Nanobody design against a plasmid stabilization system protein

The target is a plasmid stabilization system protein from the archaeal family Methanomicrobiaceae, or possibly one domain of it.

Target sequence: MAFRLSYSSSARHALKKIPREISLRLVSELKSLAEEKDPAFFLKNLHGFDNPPLYSLRIGRYRAVMSVLDDVMIIHVIEIGHRSSVYRRF

The binder is a 113-residue nanobody (VHH).

Starting sequence: EVQLVESGGGVVQPGGSLRLSCVASRITFSLFLMAWYRQTPGNQRDWLATINSEGRAKYADSVKGRFTVSRDNAKNTVYLQMNSLRPEDTALYYCRDGGFNYWGQGTLVTVSS

Folding the sequences together gives this model.
């Protein structure tokens, strides 16, 4: 069962601004992950977010922060790999 | 462009073991998801196992308990340890890079008496 990928406006904006090699790799990895029955199994939980949990995937210095719901993965933020903007949003 | 090279295939008797390797080259950073598939003539590729960069793995029911995937990130290598091999495991075995959907050339495993 495949998940739909949904990118927030912030995530879409970031994909246009970060290095092209990173954005292409990140999108490809997210698509491959969405093909898994349980994407969250392969992802790292972010500490401090348990209801609902948030997950991250890192490529180089960048990470994508996401939620995994029913049949959709929602990419909330793509940023250089520290947690400050995530805590401001959530 | 990522290049994947599988090795370690061969001819073994039923009940035997083999260890396959998949070496990734031409990469700038570690790959996240790596997977093993196999294919027999006239059939689609069958998924066997997926492993993430931290070593968490999932397996197809047909190989669970017999096959083990592992990786060495320092060598950019993923392994498939195959135990208790059966004639139906005879196939061309591929590794796959989830990031760019690249495949290797495959390594042949033949299980026969």
């Amino acid at each position: 069962m495949a998940f739909r990928l949904s990118y927030s406006s912030s995530a879409r904006h970031a994909l246009k601004k970060i290095p092209r090699e990173i954005s292409l790799r990140l999108v490809s990895e997210l698509k491959s992950l969405a093909e898994e029955k349980d994407p969250a199994f392969f992802l790292k939980n972010l500490h401090g977010f348990d209801n609902p949990p948030l997950y991250s995937l890192r490529i180089g210095r960048y990470r994508a922060v996401m939620s995994v719901l029913d049949d959709v993965m929602i990419i909330h933020v793509i940023e250089i790999g520290h947690r400050s903007s995530v805590y401001r949003r959530f | 462009e990522v290049q994947l090279v599988e090795s370690g295939g061969g001819v073994v008797q039923p009940g035997g073991s083999l260890r396959l390797s998949c070496v990734a080259s031409r990469i700038t950073f570690s790959l996240f998801l790596m997977a093993w598939y196999r294919q027999t003539p006239g059939n689609q590729r069958d998924w066997l196992a997926t492993i993430n960069s931290e070593g968490r793995a999932k397996y197809a029911d047909s190989v669970k308990g017999r096959f083990t995937v592992s990786r060495d990130n320092a060598k950019n290598t993923v392994y498939l340890q195959m135990n208790s091999l059966r004639p139906e495991d005879t196939a061309l075995y591929y590794c796959r890079d989830g990031g760019f959907n690249y495949w290797g050339q495959g390594t042949l495993v033949t299980v026969s008496s």

The site on the target combines helical residues (E21, I22, L24, R25, S28, E29, S32, L33, F41 and F42), strand residues L57 and I59, and loop residues D38, L43, K44 and G60. Numbering runs sequentially along each chain and follows no antibody scheme. All structures and binding effects here, however plausible, are computed and not measured. Each mutant is built from, and compared with, the best design so far, called the working design.

1. L33Y changes a binder leucine in CDR1 that rests against the target's own L33 and its F42. The mutation is expected to lower affinity for the target sharply, and it is dropped. The mutant cannot be placed reliably on the target, so its contacts are unknown. A tyrosine ring and its hydroxyl may be too bulky and polar for this hydrophobic spot.

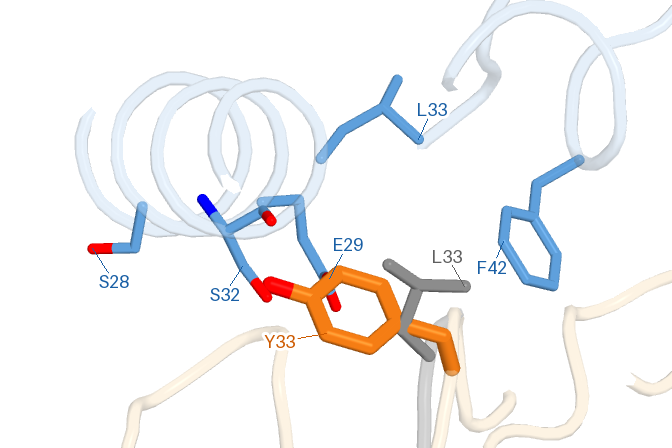
L33Y laid onto the earlier design's pose, with the old side chain in gray, the new one in orange and target residues S28, E29, S32, L33 and F42 in blue. Only one of the repeated predictions is pictured each time, with dashes for its possible hydrogen bonds; the text goes by what most predictions agree on, which may be fewer bonds.

2. N52S shortens a CDR2 asparagine that touches target F42 and hydrogen-bonds to its backbone. In this model, the mutation appears to leave the binder better at binding, and the mutant becomes the working design. Serine keeps both interactions. Binder F32, E54 and F100 gain contact with target L43, K44 and S28 respectively, while binder K58 loses its salt bridge to target D38 and binder G99 its backbone hydrogen bond to target S28. The smaller side chain may let the binder settle closer around F42.

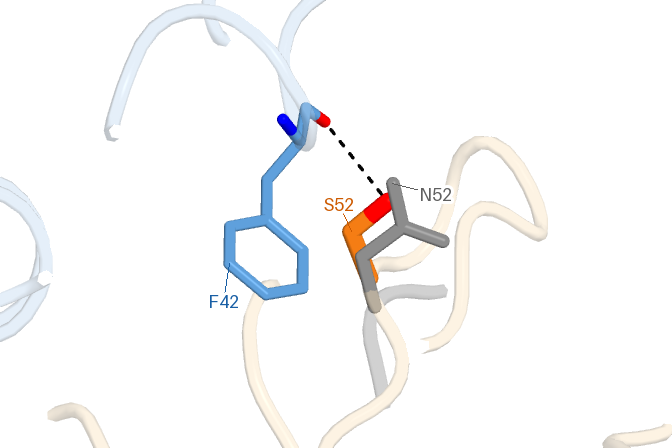
N52S beside target F42.

3. F32Y adds a hydroxyl to a CDR1 ring that lies against target E29, L33, F42, L43 and L57, at a position whose backbone hydrogen-bonds to E29. The predicted verdict is that it destabilizes binding, so F32 stays. Tyrosine keeps the bond to E29 and adds one to the backbone of target F42, and binder G99 regains its bond to target S28. However, the ring no longer packs with target L33 or F42. The new bonds may not repay the cost of burying a hydroxyl in a largely hydrophobic pocket.

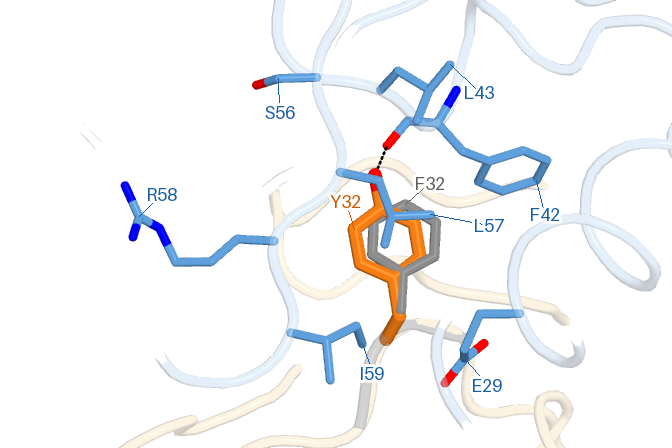
F32Y among target E29, F42, L43, L57 and I59.

4. R56K replaces a CDR2 arginine that lies along target F41 and F42. With it installed, the binder is predicted to be about equivalent, and the working design keeps R56. Lysine touches the same rings. Binder G99 gains a backbone hydrogen bond to target S28, and binder F29 loses contact with target G60. Either long, positively charged side chain seems able to cover this aromatic surface.

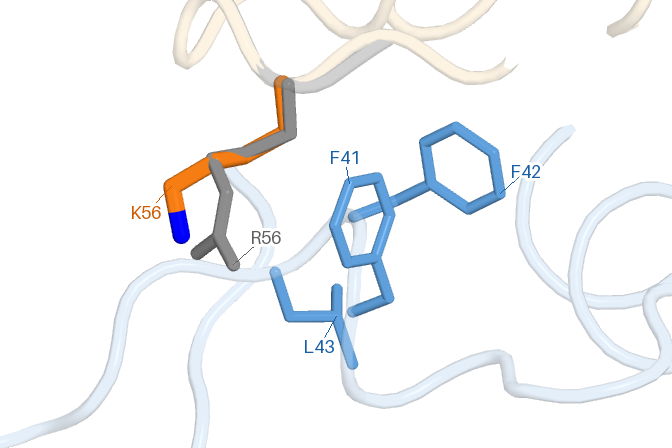
R56K next to target F41, F42 and L43.

5. S52E puts glutamate in place of the CDR2 serine that touches target F42 and bonds to its backbone. The variant is predicted to bind far less strongly and is set aside. Modelling yields no trustworthy complex. Glutamate is longer and charged, and unlike serine or asparagine its side chain cannot normally donate a hydrogen bond, so it probably suits this position poorly.

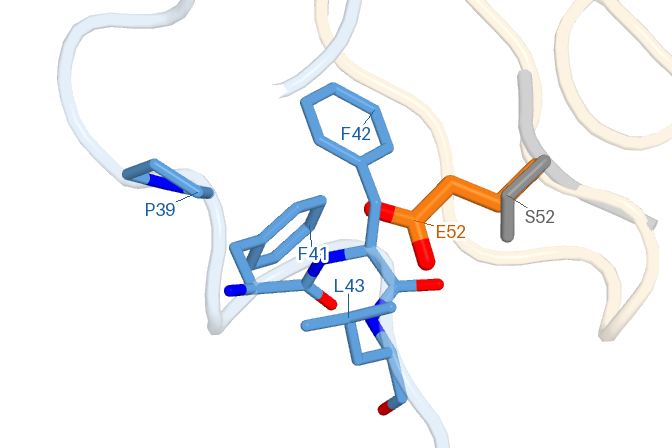
S52E laid onto the earlier design's pose, near target P39, F41, F42 and L43.

6. F32M exchanges the CDR1 ring seated among target E29, L33, F42, L43 and L57 for a flexible chain. Predicted engagement with the target fades greatly, and F32 is retained. No dependable binding arrangement emerges. Methionine is also hydrophobic, which suggests that the pocket needs the flat, rigid shape of phenylalanine as well as its nonpolar character.

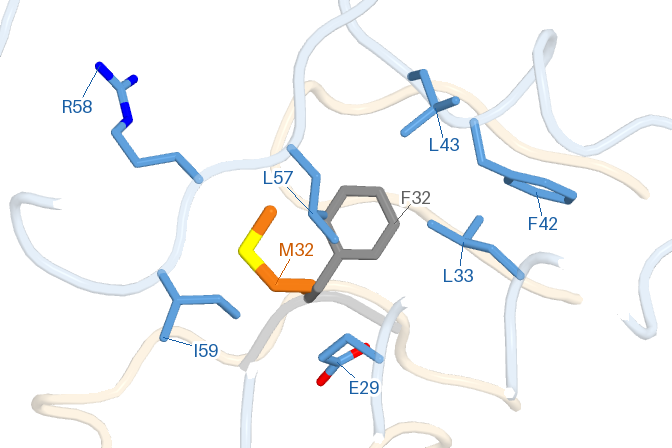
F32M with target E29, L33, F42, L43, L57 and I59.

7. F29Y adds a hydroxyl to another CDR1 ring, which contacts target E21, I22, R25, I59 and G60. The mutation is expected to raise affinity and joins N52S in the working design. Tyrosine keeps these contacts except the one with G60, while binder T28 loses its hydrogen bond to target E21. The contacts alone do not explain the gain, although a hydroxyl is plausibly comfortable beside the charged E21 and R25.

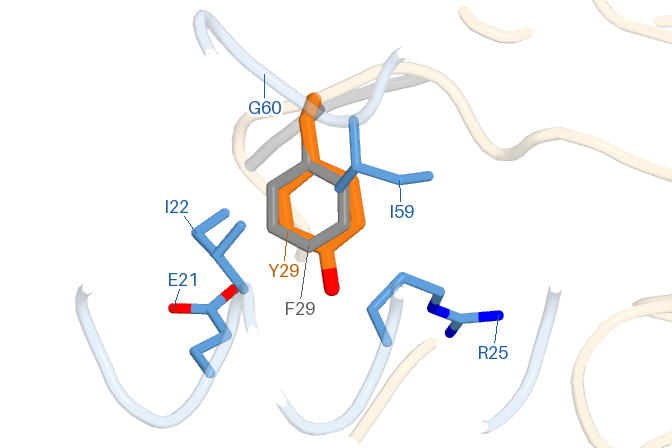
F29Y against target E21, I22, R25, I59 and G60.

8. F32Y is now made in the F29Y/N52S background, where F32 still touches target E29, L33, F42, L43 and L57. In this model, it appears to leave the binder much worse at binding, and it is not adopted. Tyrosine preserves all those contacts and the backbone bond to E29, and again adds a hydrogen bond to the backbone of target F42. Lost packing therefore cannot account for both F32Y results. A buried hydroxyl remains a possible cost, but the contacts do not explain the size of the drop.

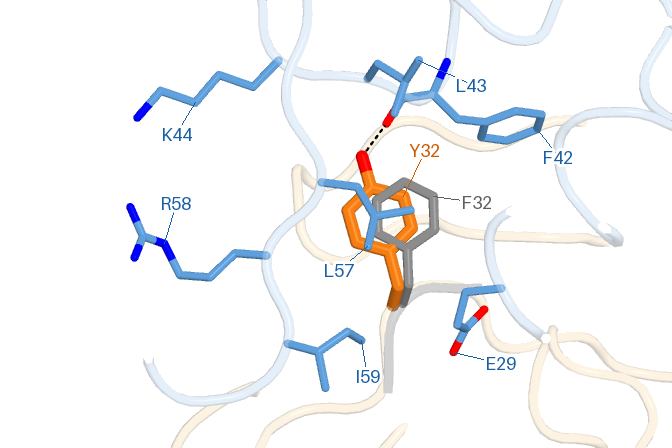
F32Y in the F29Y/N52S background, with target E29, F42, L43, L57 and I59.

9. G98V gives a side chain to a CDR3 glycine whose backbone hydrogen-bonds to target S32. The computed verdict is that it stabilizes binding, and the working design becomes F29Y/N52S/G98V. Valine keeps the bond and makes no new contact of its own, so the reason is not evident. It may restrict a flexible loop to a shape suited to binding.

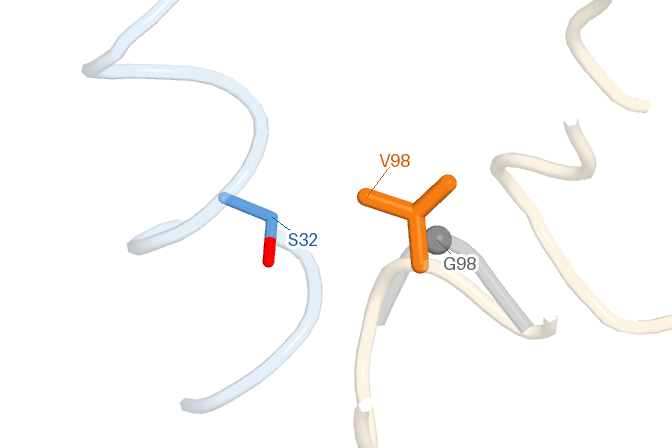
G98V beside target S32.

10. E54W replaces a CDR2 glutamate that rests against target K44. With tryptophan installed, the binder is predicted to be inferior, so E54 stays. The ring touches target L43 as well as K44, but binder R56 loses contact with target F42. The added bulk may disturb the loop's fit, and it removes a negative charge from beside a lysine.

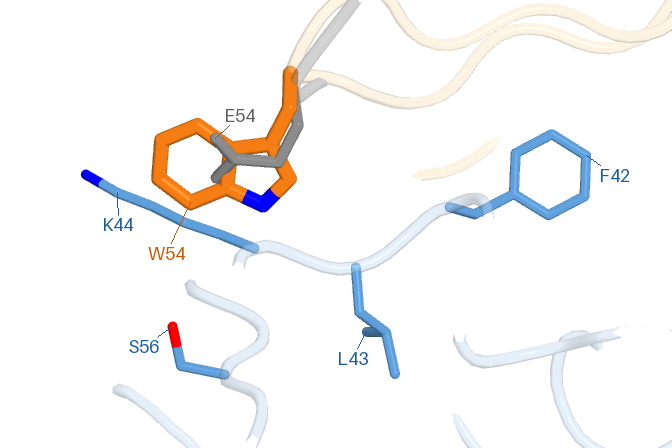
E54W near target F42, L43 and K44.

11. L31V shortens a CDR1 leucine that only grazes target R25 and E29. The variant is predicted to bind about as strongly, and the working design is unchanged. Valine sits against R25, while a hydrogen bond that binder Y29 makes to target E21 in the current working design disappears. These changes may offset each other, or the position may simply be peripheral.

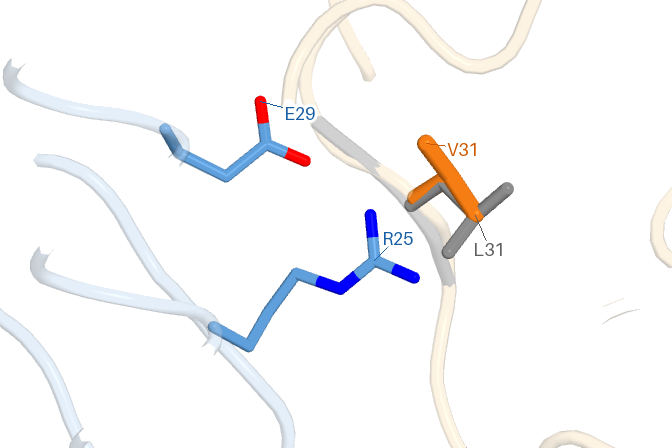
L31V with target R25 and E29.

12. S52T adds a methyl group to the CDR2 serine that meets target F42 and bonds to its backbone. Predicted engagement falls steeply, and serine is kept. Threonine still touches F42 but makes no hydrogen bond to it. Binder F32 also loses target L43, and binder L33 loses target L33. The branch probably turns the hydroxyl away or crowds the interface, which would explain why the larger asparagine, unbranched near the backbone, is better tolerated.

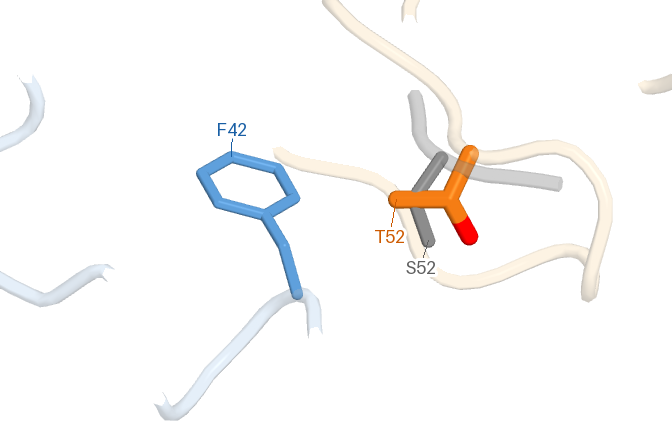
S52T beside target F42.

13. F100L removes a CDR3 ring that spans target L24, R25 and S28. The mutation is expected to lower affinity substantially and is discarded. Leucine reaches only R25. In CDR1, binder Y29 loses its bond to target E21 and its contact with R25, and binder F32 loses its backbone bond to target E29. New hydrogen bonds from binder T28 to E21 and from the binder S30 backbone to R25 apparently do not compensate. The broad ring may help hold both loops in place on the helix.

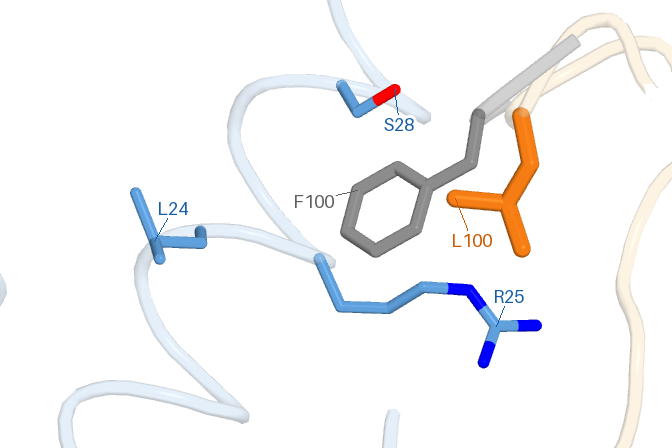
F100L against target L24, R25 and S28.

14. Y29P replaces the CDR1 tyrosine that hydrogen-bonds to target E21 and lies against E21, I22, R25 and I59. In this model, proline appears to leave the binder worse at binding, so Y29 remains. Proline touches target I22, R25, I59 and G60 but loses E21 entirely. Binder S30 gains a hydrogen bond to the G60 backbone, and binder L33 loses contact with target S32. Shorter reach and a constrained backbone are likely causes.

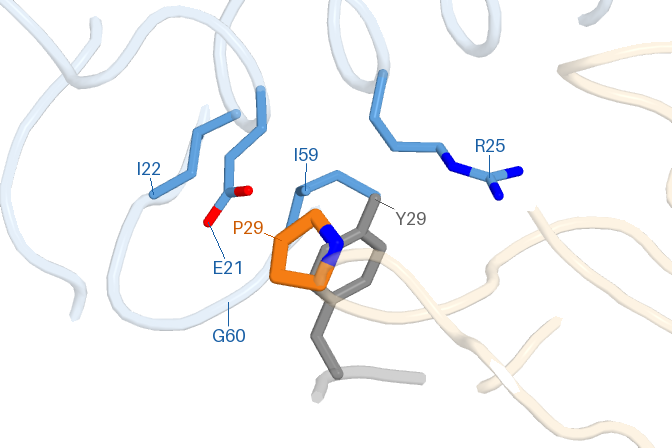
Y29P with target E21, I22, R25, I59 and G60.

15. F100R puts a positive charge in place of the CDR3 ring lying across target L24, R25 and S28. The predicted verdict is strongly destabilizing, and F100 is kept. Arginine touches only R25, bringing like charges together. Binder K58 regains its salt bridge to target D38, but binder Y29 and F32 suffer the same losses as with F100L. Repulsion may contribute, although the similar result with neutral leucine points to the missing ring as the shared cause.

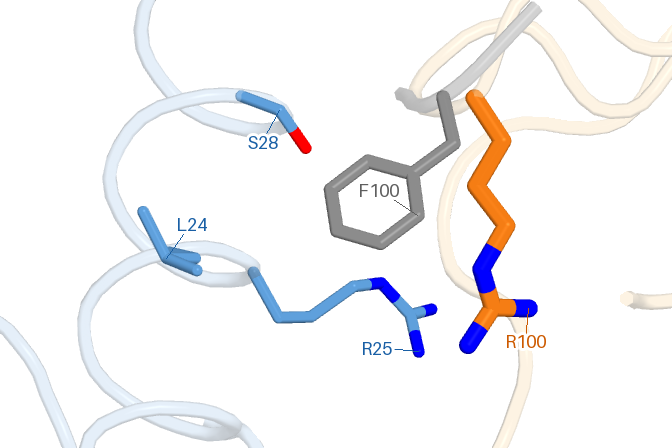
F100R against target L24, R25 and S28.

16. D97E lengthens a CDR3 aspartate that forms a salt bridge with target R25 and sits close to the like charge of target E29. With it installed, the binder is predicted to be far inferior, and D97 stays. Glutamate keeps both charge relationships, and hydrogen bonds form from binder T28 to target E21 and from the binder G99 backbone to target S28. Yet binder Y29 loses its E21 bond and R25 contact, and binder F32 its bond to E29. The extra length probably shifts the helix relative to CDR1.

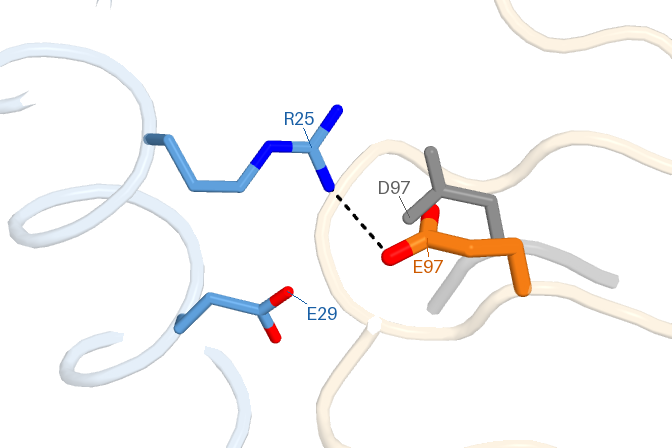
D97E with target R25 and E29.

The best design overall is F29Y/N52S/G98V. It is predicted to bind far better than the starting nanobody, and its interface is modelled with confidence.

Final sequence: EVQLVESGGGVVQPGGSLRLSCVASRITYSLFLMAWYRQTPGNQRDWLATISSEGRAKYADSVKGRFTVSRDNAKNTVYLQMNSLRPEDTALYYCRDVGFNYWGQGTLVTVSS

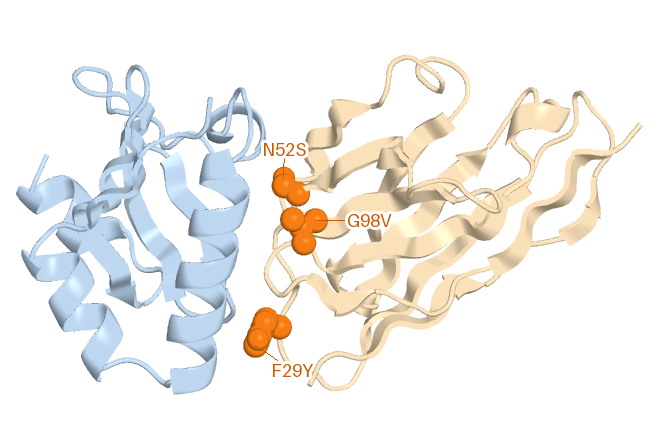
The final complex, with the target in pale blue, the binder in pale orange and the side chains that differ from the start as orange spheres.

The predictions favor a binder that fits closely around target F42 and along the helix bearing R25. In CDR1, they favor phenylalanine at 32 and leucine at 33 for the hydrophobic patch around target L33 and F42, and tyrosine at 29 beside target E21 and R25. In CDR2, position 52 does best with a small, unbranched hydrogen-bond donor, serine, facing the F42 backbone. In CDR3, they favor the short aspartate at 97 for the R25 salt bridge, valine over glycine at 98, and phenylalanine at 100 across target L24, R25 and S28. There is some latitude at binder 31 (leucine or valine) and 56 (arginine or lysine).

The predictions argue against tyrosine at binder 32 or 33, nonaromatic replacements at 29, 32 or 100, branching or negative charge at 52, tryptophan at 54 and a longer acid at 97. On this target, an added hydrogen bond or a conserved charge appears to count for less than a side chain of the fitting size and shape.